Engineer: A helical methionine of our target, a Uma2 family endonuclease from Kribbella, lies against a 77-residue minibinder.

The target sequence is: MRHEVVDGLLIVSYPPSSVHQQALDNLFAQLTGPCPEHLEVLREPTDFRPSDQRRLLPDLLVVPSEESTSRRVAQVALVVEVIQPTTRMVDQLLKRALYEETGVPAYWMLDAEEMTLTVLEMEGGRYVERAVVGEGGVFEAEVPFPVRVGVSRSRG

The starting binder is: GRIERLLERARRTFEGLRPRLNPAPRRELEAAYRRFLDIAEQLGPGHPILARWIEEFIDEMRAFYREHLARQRAAAQ

A model of the two together, with the target as the first chain:
């Protein structure tokens, strides 16, 4: 069980399923290779603490390199979260609103059951959907850095 | 105020949709609504994301219903 804290609220969740974990591993590999020196791709156990009242456990992070030597980071360039059907309607919407309010520049939602990656980017204080990428498709990201990404269950 | 009106809209939406669902998706919606209320209470009416989150939850309940209605119709054929 994972424990996240949002302004006094405790969110308890299960870790991603093995199917989602495989898709997450693939995305991590796709990002790590082309990641520039000033950034670093991280995942658990690193947590995101934008304030003393918020401790979040994104499935994957891209952070400034100066943040990467700590198990907790205060600034991020990208958060990736796995979507699970049971949490989609409430907890995931809450986290999306929270990341938006926090000012996280890019937020990607990975759904290994639907084999989709939804890309949200901050524009004018709100997330704008840049893309929904299905199996076999590719998104050519510019944020957090130039990279081609796709969704796959296999490590690639 | 605004939060109370939004919570009432969420309640009315939930109550209007749940009897139209088959048992399994109905139980999913009921569990989601219970958790929604629990979180809304814990955050409190002054929380900066609350109004936007409630509006999104209302929309998501409607989307959930539309998705499952389509499945119910397909299964009946």
């Amino acid at each position: 069980m994972r424990h996240e804290v949002v302004d006094g609220l405790l969110i308890v969740s299960y870790p991603p399923s093995s199917v989602h974990q495989q898709a997450l591993d693939n995305l991590f590999a796709q990002l790590t290779g082309p990641c520039p020196e000033h950034l670093e791709v991280l995942r658990e156990p690193t947590d995101f603490r934008p304030s003393d009242q918020r401790r979040l456990l994104p499935d994957l992070l891209v952070v400034p390199s100066e943040e990467s030597t700590s198990r907790r980071v205060a600034q991020v360039a990208l958060v990736v979260e796995v979507i699970q059907p049971t949490t989609r309607m409430v907890d995931q919407l809450l986290k999306r609103a929270l990341y938006e309010e926090t000012g996280v520049p890019a937020y990607w939602m990975l759904d290994a059951e639907e084999m989709t990656l939804t890309v949200l980017e901050m524009e004018g204080g709100r997330y704008v959907e840049r893309a929904v990428v299905g199996e076999g498709g590719v998104f050519e990201a510019e944020v957090p850095f130039p990279v081609r990404v796709g969704v796959s269950r296999s490590r690639g | 105020g605004r939060i109370e009106r939004l919570l009432e809209r969420a309640r009315r939406t939930f109550e209007g949709l749940r009897p139209r669902l088959n048992p399994a998706p109905r139980r999913e919606l009921e569990a989601a609504y219970r958790r929604f209320l629990d979180i809304a209470e814990q955050l409190g009416p002054g929380h900066p994301i609350l109004a936007r989150w409630i509006e999104e939850f209302i929309d998501e309940m409607r989307a959930f219903y539309r998705e499952h209605l389509a499945r119910q119709r397909a299964a009946a054929q």

What surrounds that methionine?

Analyst: Target M89 belongs to a hydrophobic patch with V90, L93, L94, A97 and L98, bordered by charged residues. The binder covers it with helices 2 and 3. All structures and outcomes here are computed predictions, plausible but unconfirmed by measurement. Each round is compared with the template, the best design so far.

Engineer: What does I39->V in helix 2 do?

Analyst: Predicted affinity hardly moves. Valine is a carbon shorter but still reaches target L9 and L94, which probably makes it an adequate substitute. The template keeps isoleucine.

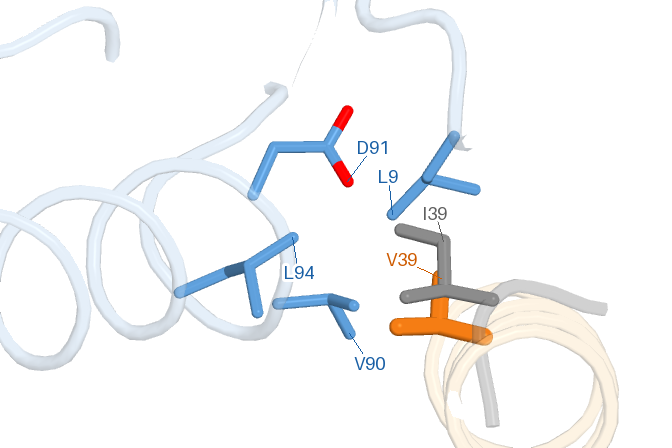
I39->V near target L9, V90, D91 and L94, with the old side chain gray, the new one orange and target residues blue. Dashes in these pictures mark polar contacts in a single prediction; the text goes by what most predictions agree on, which may be fewer bonds.

Engineer: And R52->Q/M61->K, both in helix 3?

Analyst: Predicted affinity decreases sharply. In the template, R52 forms a salt bridge with target E100, and M61 rests against target M89. The variant cannot be placed reliably on the target, so its contacts cannot tell us which mutation is responsible.

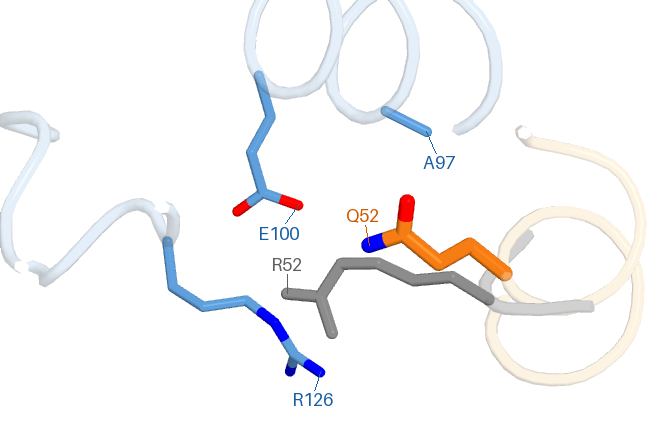
R52->Q, with the variant laid onto the template's pose, near target A97, E100 and R126.

Engineer: How does P48->L/R52->G fare?

Analyst: It is inferior by the score. The binder's loop proline lies against target E101, which leucine only grazes, and glycine gives up the salt bridge to target E100. Glycine may also loosen helix 3, but the two mutations' effects cannot be separated.

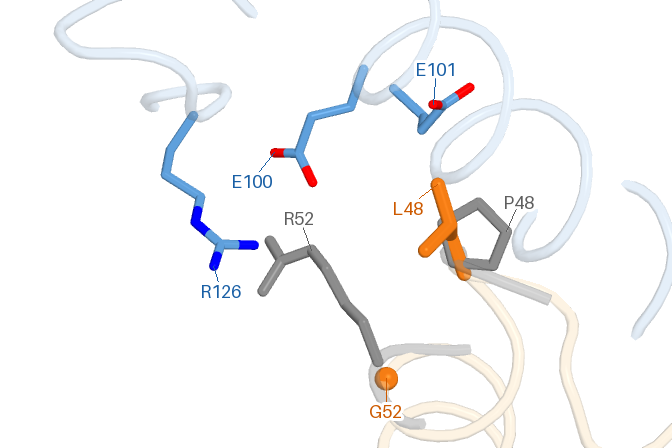
P48->L/R52->G beside target E100, E101 and R126.

Engineer: What about L43->D/E56->S, in helices 2 and 3?

Analyst: The score is about level. Aspartate loses the leucine's contact with target L9, while serine drops the salt bridge to target R96 and scarcely reaches L93. New hydrogen bonds from binder R35 and Q42 to the target backbone may compensate. Neither mutation is kept.

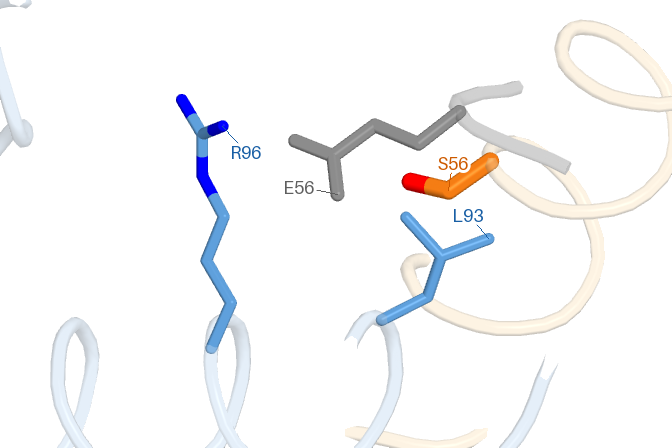
E56->S beside target L93 and R96.

Engineer: What comes of I49->W/R52->K in helix 3?

Analyst: A large decrease in predicted affinity. Binder I49 sits among target L94, A97, L98 and E101. Tryptophan keeps those neighbors, reaches target V6 and hydrogen-bonds to E101, while lysine retains the bridge to target E100 without arginine's packing. Binder I39 and E56 lose contacts, so the bulky ring may disturb the fit, though this pair does not isolate it.

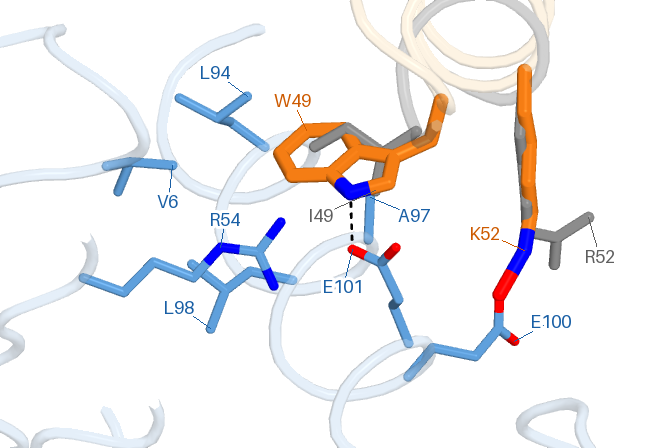
I49->W/R52->K among target V6, L94, A97, L98, E100 and E101.

Engineer: And P48->R/R52->E?

Analyst: This pair is inferior by the score. Binder R48 gains a salt bridge to target E101, and binder E52 gains one to target R126. However, that glutamate also lies near target E100, turning an attraction into a repulsion. This, or losing proline's rigidity in the loop, may outweigh the gains.

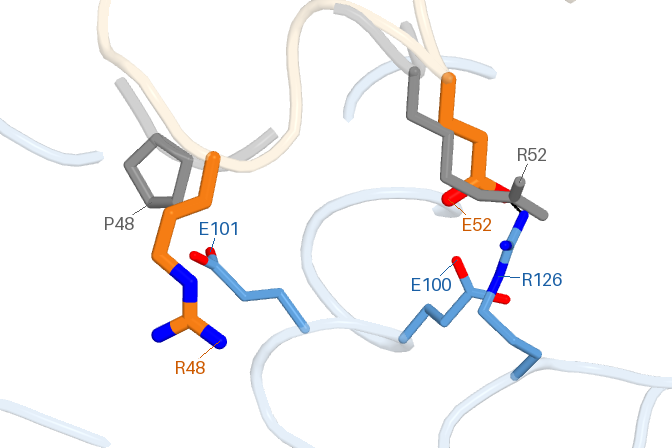
P48->R/R52->E near target E100, E101 and R126.

Engineer: What happens with E56->Q?

Analyst: Predicted affinity holds steady. Glutamine stays against target L93 without the salt bridge to R96, suggesting that the bridge contributes little. The starting design remains the template.

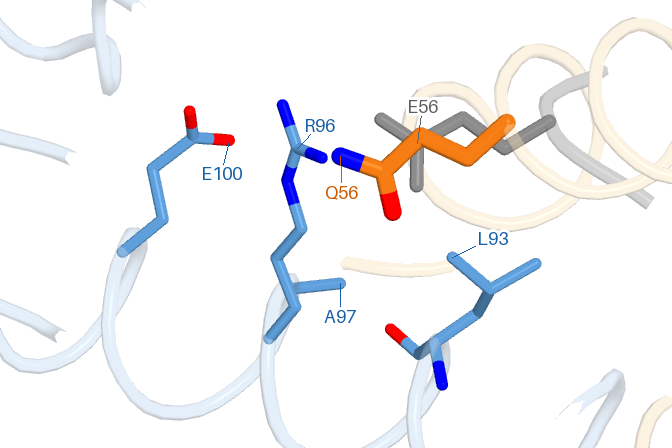
E56->Q with target L93, R96, A97 and E100.

Engineer: And F64->H, further along helix 3?

Analyst: It makes no real difference to the score. Phenylalanine touches target M89, whereas histidine finds no lasting partner, so that contact appears dispensable.

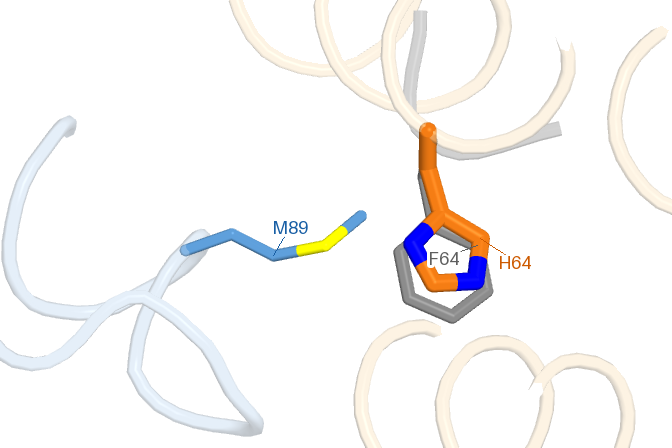
F64->H beside target M89.

Engineer: How does R35->V in helix 2 compare?

Analyst: It is far inferior by the score. Arginine lies against target D91 and forms a salt bridge with it; the short, uncharged valine touches target V90 instead. Binder I39 also loses target L9, and binder E60 its bridge to target R88. The arginine probably anchors this side of the interface.

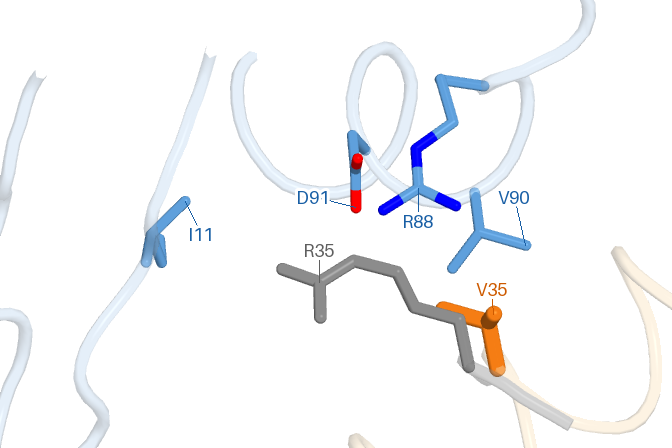
R35->V near target I11, R88, V90 and D91.

Engineer: What does R52->Q do alone?

Analyst: Predicted affinity is essentially unchanged, and the template stays. Glutamine replaces the salt bridge with hydrogen bonds to target E100 and R126, so a neutral polar group seems sufficient. That points to M61->K, alone or in combination, as the trouble in round 2, perhaps because it brings a charge near target M89.

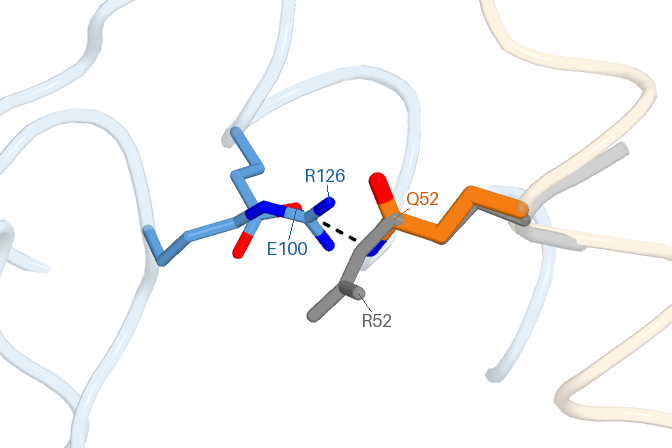
R52->Q beside target E100 and R126.

Engineer: What about W53->F in helix 3?

Analyst: Predicted affinity increases, and this variant becomes the template. Tryptophan donates a hydrogen bond to the backbone of target V90. Phenylalanine cannot, but it nestles against V90 while keeping target L93 and L94. The smaller, wholly nonpolar ring probably fits this hydrophobic surface better.

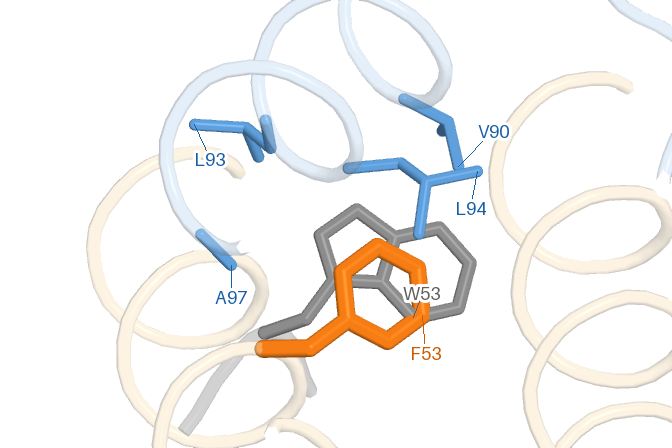
W53->F among target V90, L93, L94 and A97.

Engineer: And I49->K on that template?

Analyst: By the score it is greatly inferior. Isoleucine's packing against target A97 and E101 gives way to salt bridges with target D7 and E101, with the lysine close to the target's positive R54. Those bridges apparently cannot repay the lost packing and the cost of drawing a charge out of water.

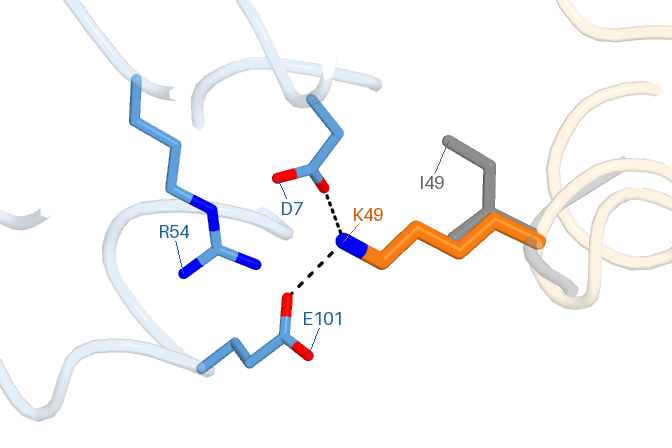
I49->K, with the old binder laid onto the new pose, near target D7, R54 and E101.

Engineer: How about E55->T in helix 3?

Analyst: The score stays much the same. Glutamate only brushes target R126 and threonine makes no persistent contact, as suits a position at the margin of the interface. The mutation is not kept.

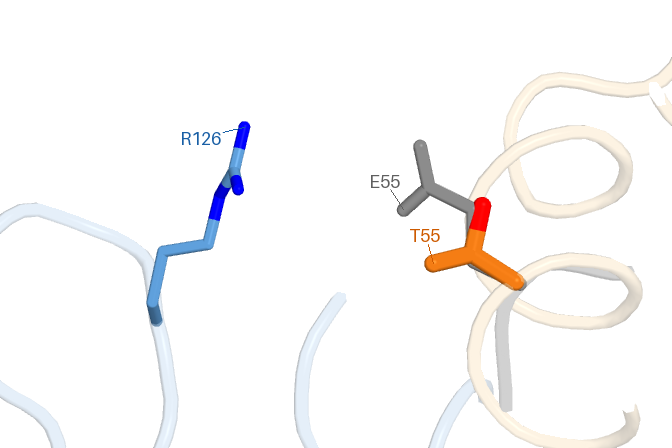
E55->T near target R126.

Engineer: What follows from I49->V/F53->W?

Analyst: Predicted affinity decreases. Valine contacts target A97, L98 and E101, much as isoleucine can, and tryptophan recovers its hydrogen bond to target V90. Undoing the favorable mutation at binder position 53 could explain the decline, so valine's own effect remains uncertain.

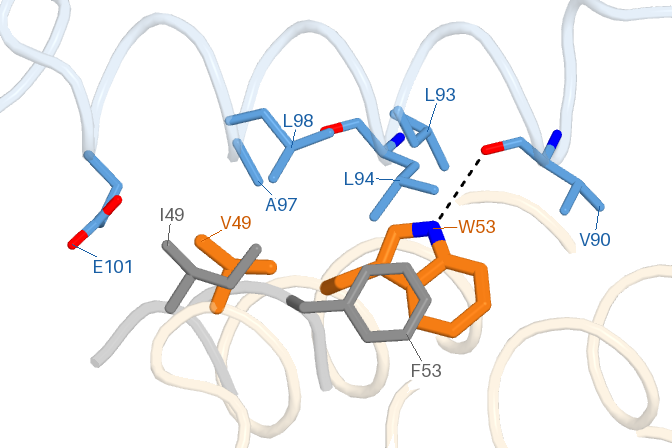
I49->V/F53->W with target V90, L93, L94, A97, L98 and E101.

Engineer: And M61->Q?

Analyst: It roughly ties with the template by the score and is not carried forward. In this background, neither methionine nor glutamine holds a contact with the target. A neutral polar residue seems tolerable here, which need not extend to lysine.

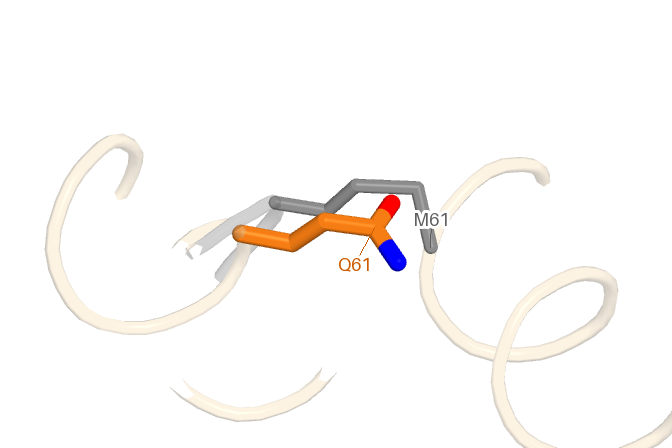
M61->Q, with no target residue close enough to be drawn.

Engineer: Where does E56->L/F64->Q land?

Analyst: It is superior by the score and becomes the template. Binder E56 only skims target L93 and R96 in the preceding template, whereas leucine settles against both and against A97. Binder Q64 retains little of phenylalanine's contact with target M89. Better hydrophobic coverage by leucine is the likelier explanation, although neither mutation appears alone.

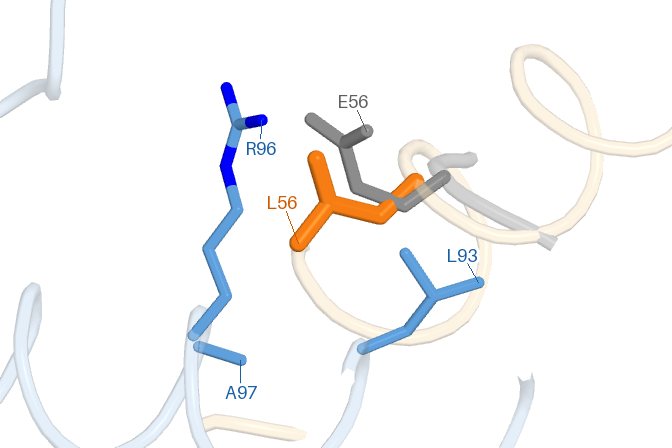
E56->L beside target L93, R96 and A97.

Engineer: What is the effect of I49->H?

Analyst: Predicted affinity decreases steeply. Histidine keeps target L98 and E101 and hydrogen-bonds to target R54, but leaves A97. Binder I39 and L43 also lose target L94 and L9, respectively. A flat, polar ring seems a poor substitute for a branched aliphatic side chain here.

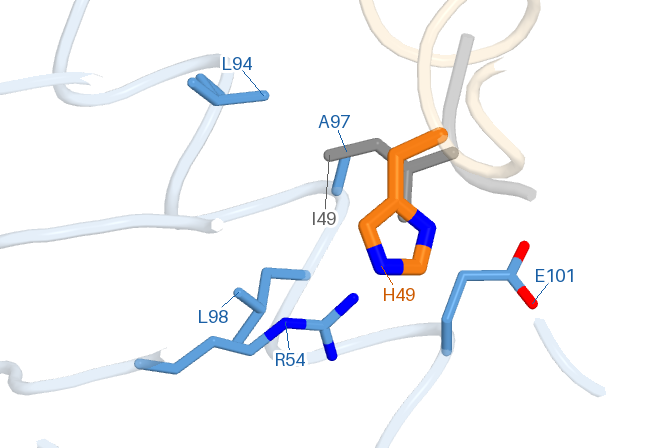
I49->H among target R54, L94, A97, L98 and E101.

Engineer: And H47->A, in the loop before helix 3?

Analyst: There is no appreciable shift in predicted affinity, so the template keeps histidine. Alanine loses the hydrogen bond and packing with target D7, while binder R35, I49 and R52 pick up contacts. Either the lost interaction matters little or those gains offset it.

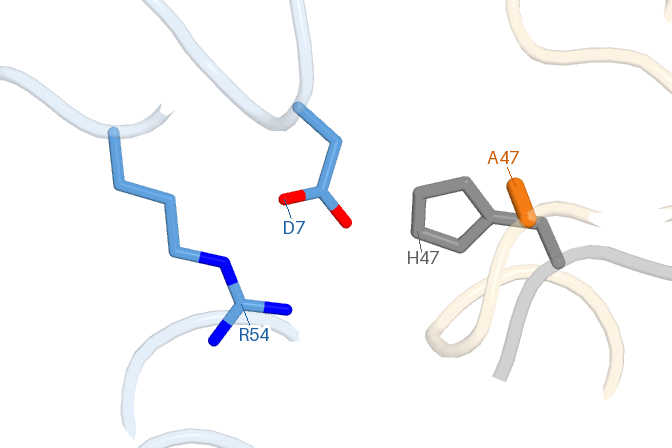
H47->A near target D7 and R54.

Engineer: Which design is best overall?

Analyst: The one carrying W53->F/E56->L/F64->Q. It is far superior to the start by the score, and its interface is predicted with confidence.

Its sequence is: GRIERLLERARRTFEGLRPRLNPAPRRELEAAYRRFLDIAEQLGPGHPILARFIELFIDEMRAQYREHLARQRAAAQ

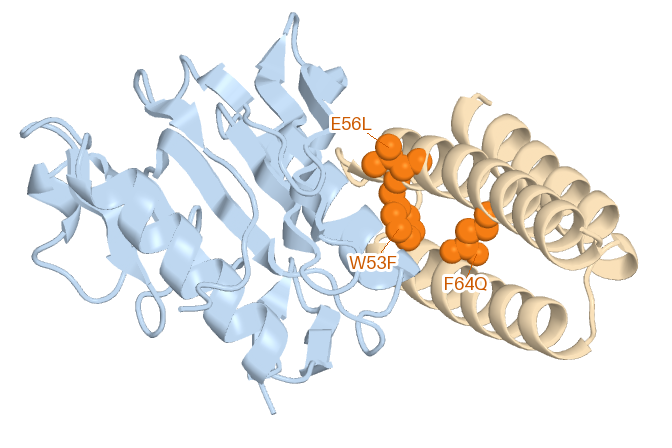
The whole final complex, with the target pale blue, the binder pale orange and the side chains that differ from the start as orange spheres.

Engineer: So what does this target want from a binder?

Analyst: The predictions favor a nonpolar face on helix 3. Binder I49 meets target A97 and L98, binder F53 covers target V90, L93 and L94, and binder L56 probably extends that packing. Binder F57 lies against target M89, though no round varies it. On helix 2, they favor arginine at 35 to pair with target D91, and isoleucine or valine at 39 against target L9 and L94. Binder position 52 suits arginine or glutamine facing target E100, while 47, 55 and 64 look more forgiving.

They disfavor lysine or histidine at binder position 49 and valine at 35. Paired mutations also cast doubt on tryptophan at 49, lysine at 61, glycine or glutamate at 52, and replacing the binder's P48. Across the hydrophobic patch, the predictions favor a close nonpolar fit over extra hydrogen bonds or salt bridges.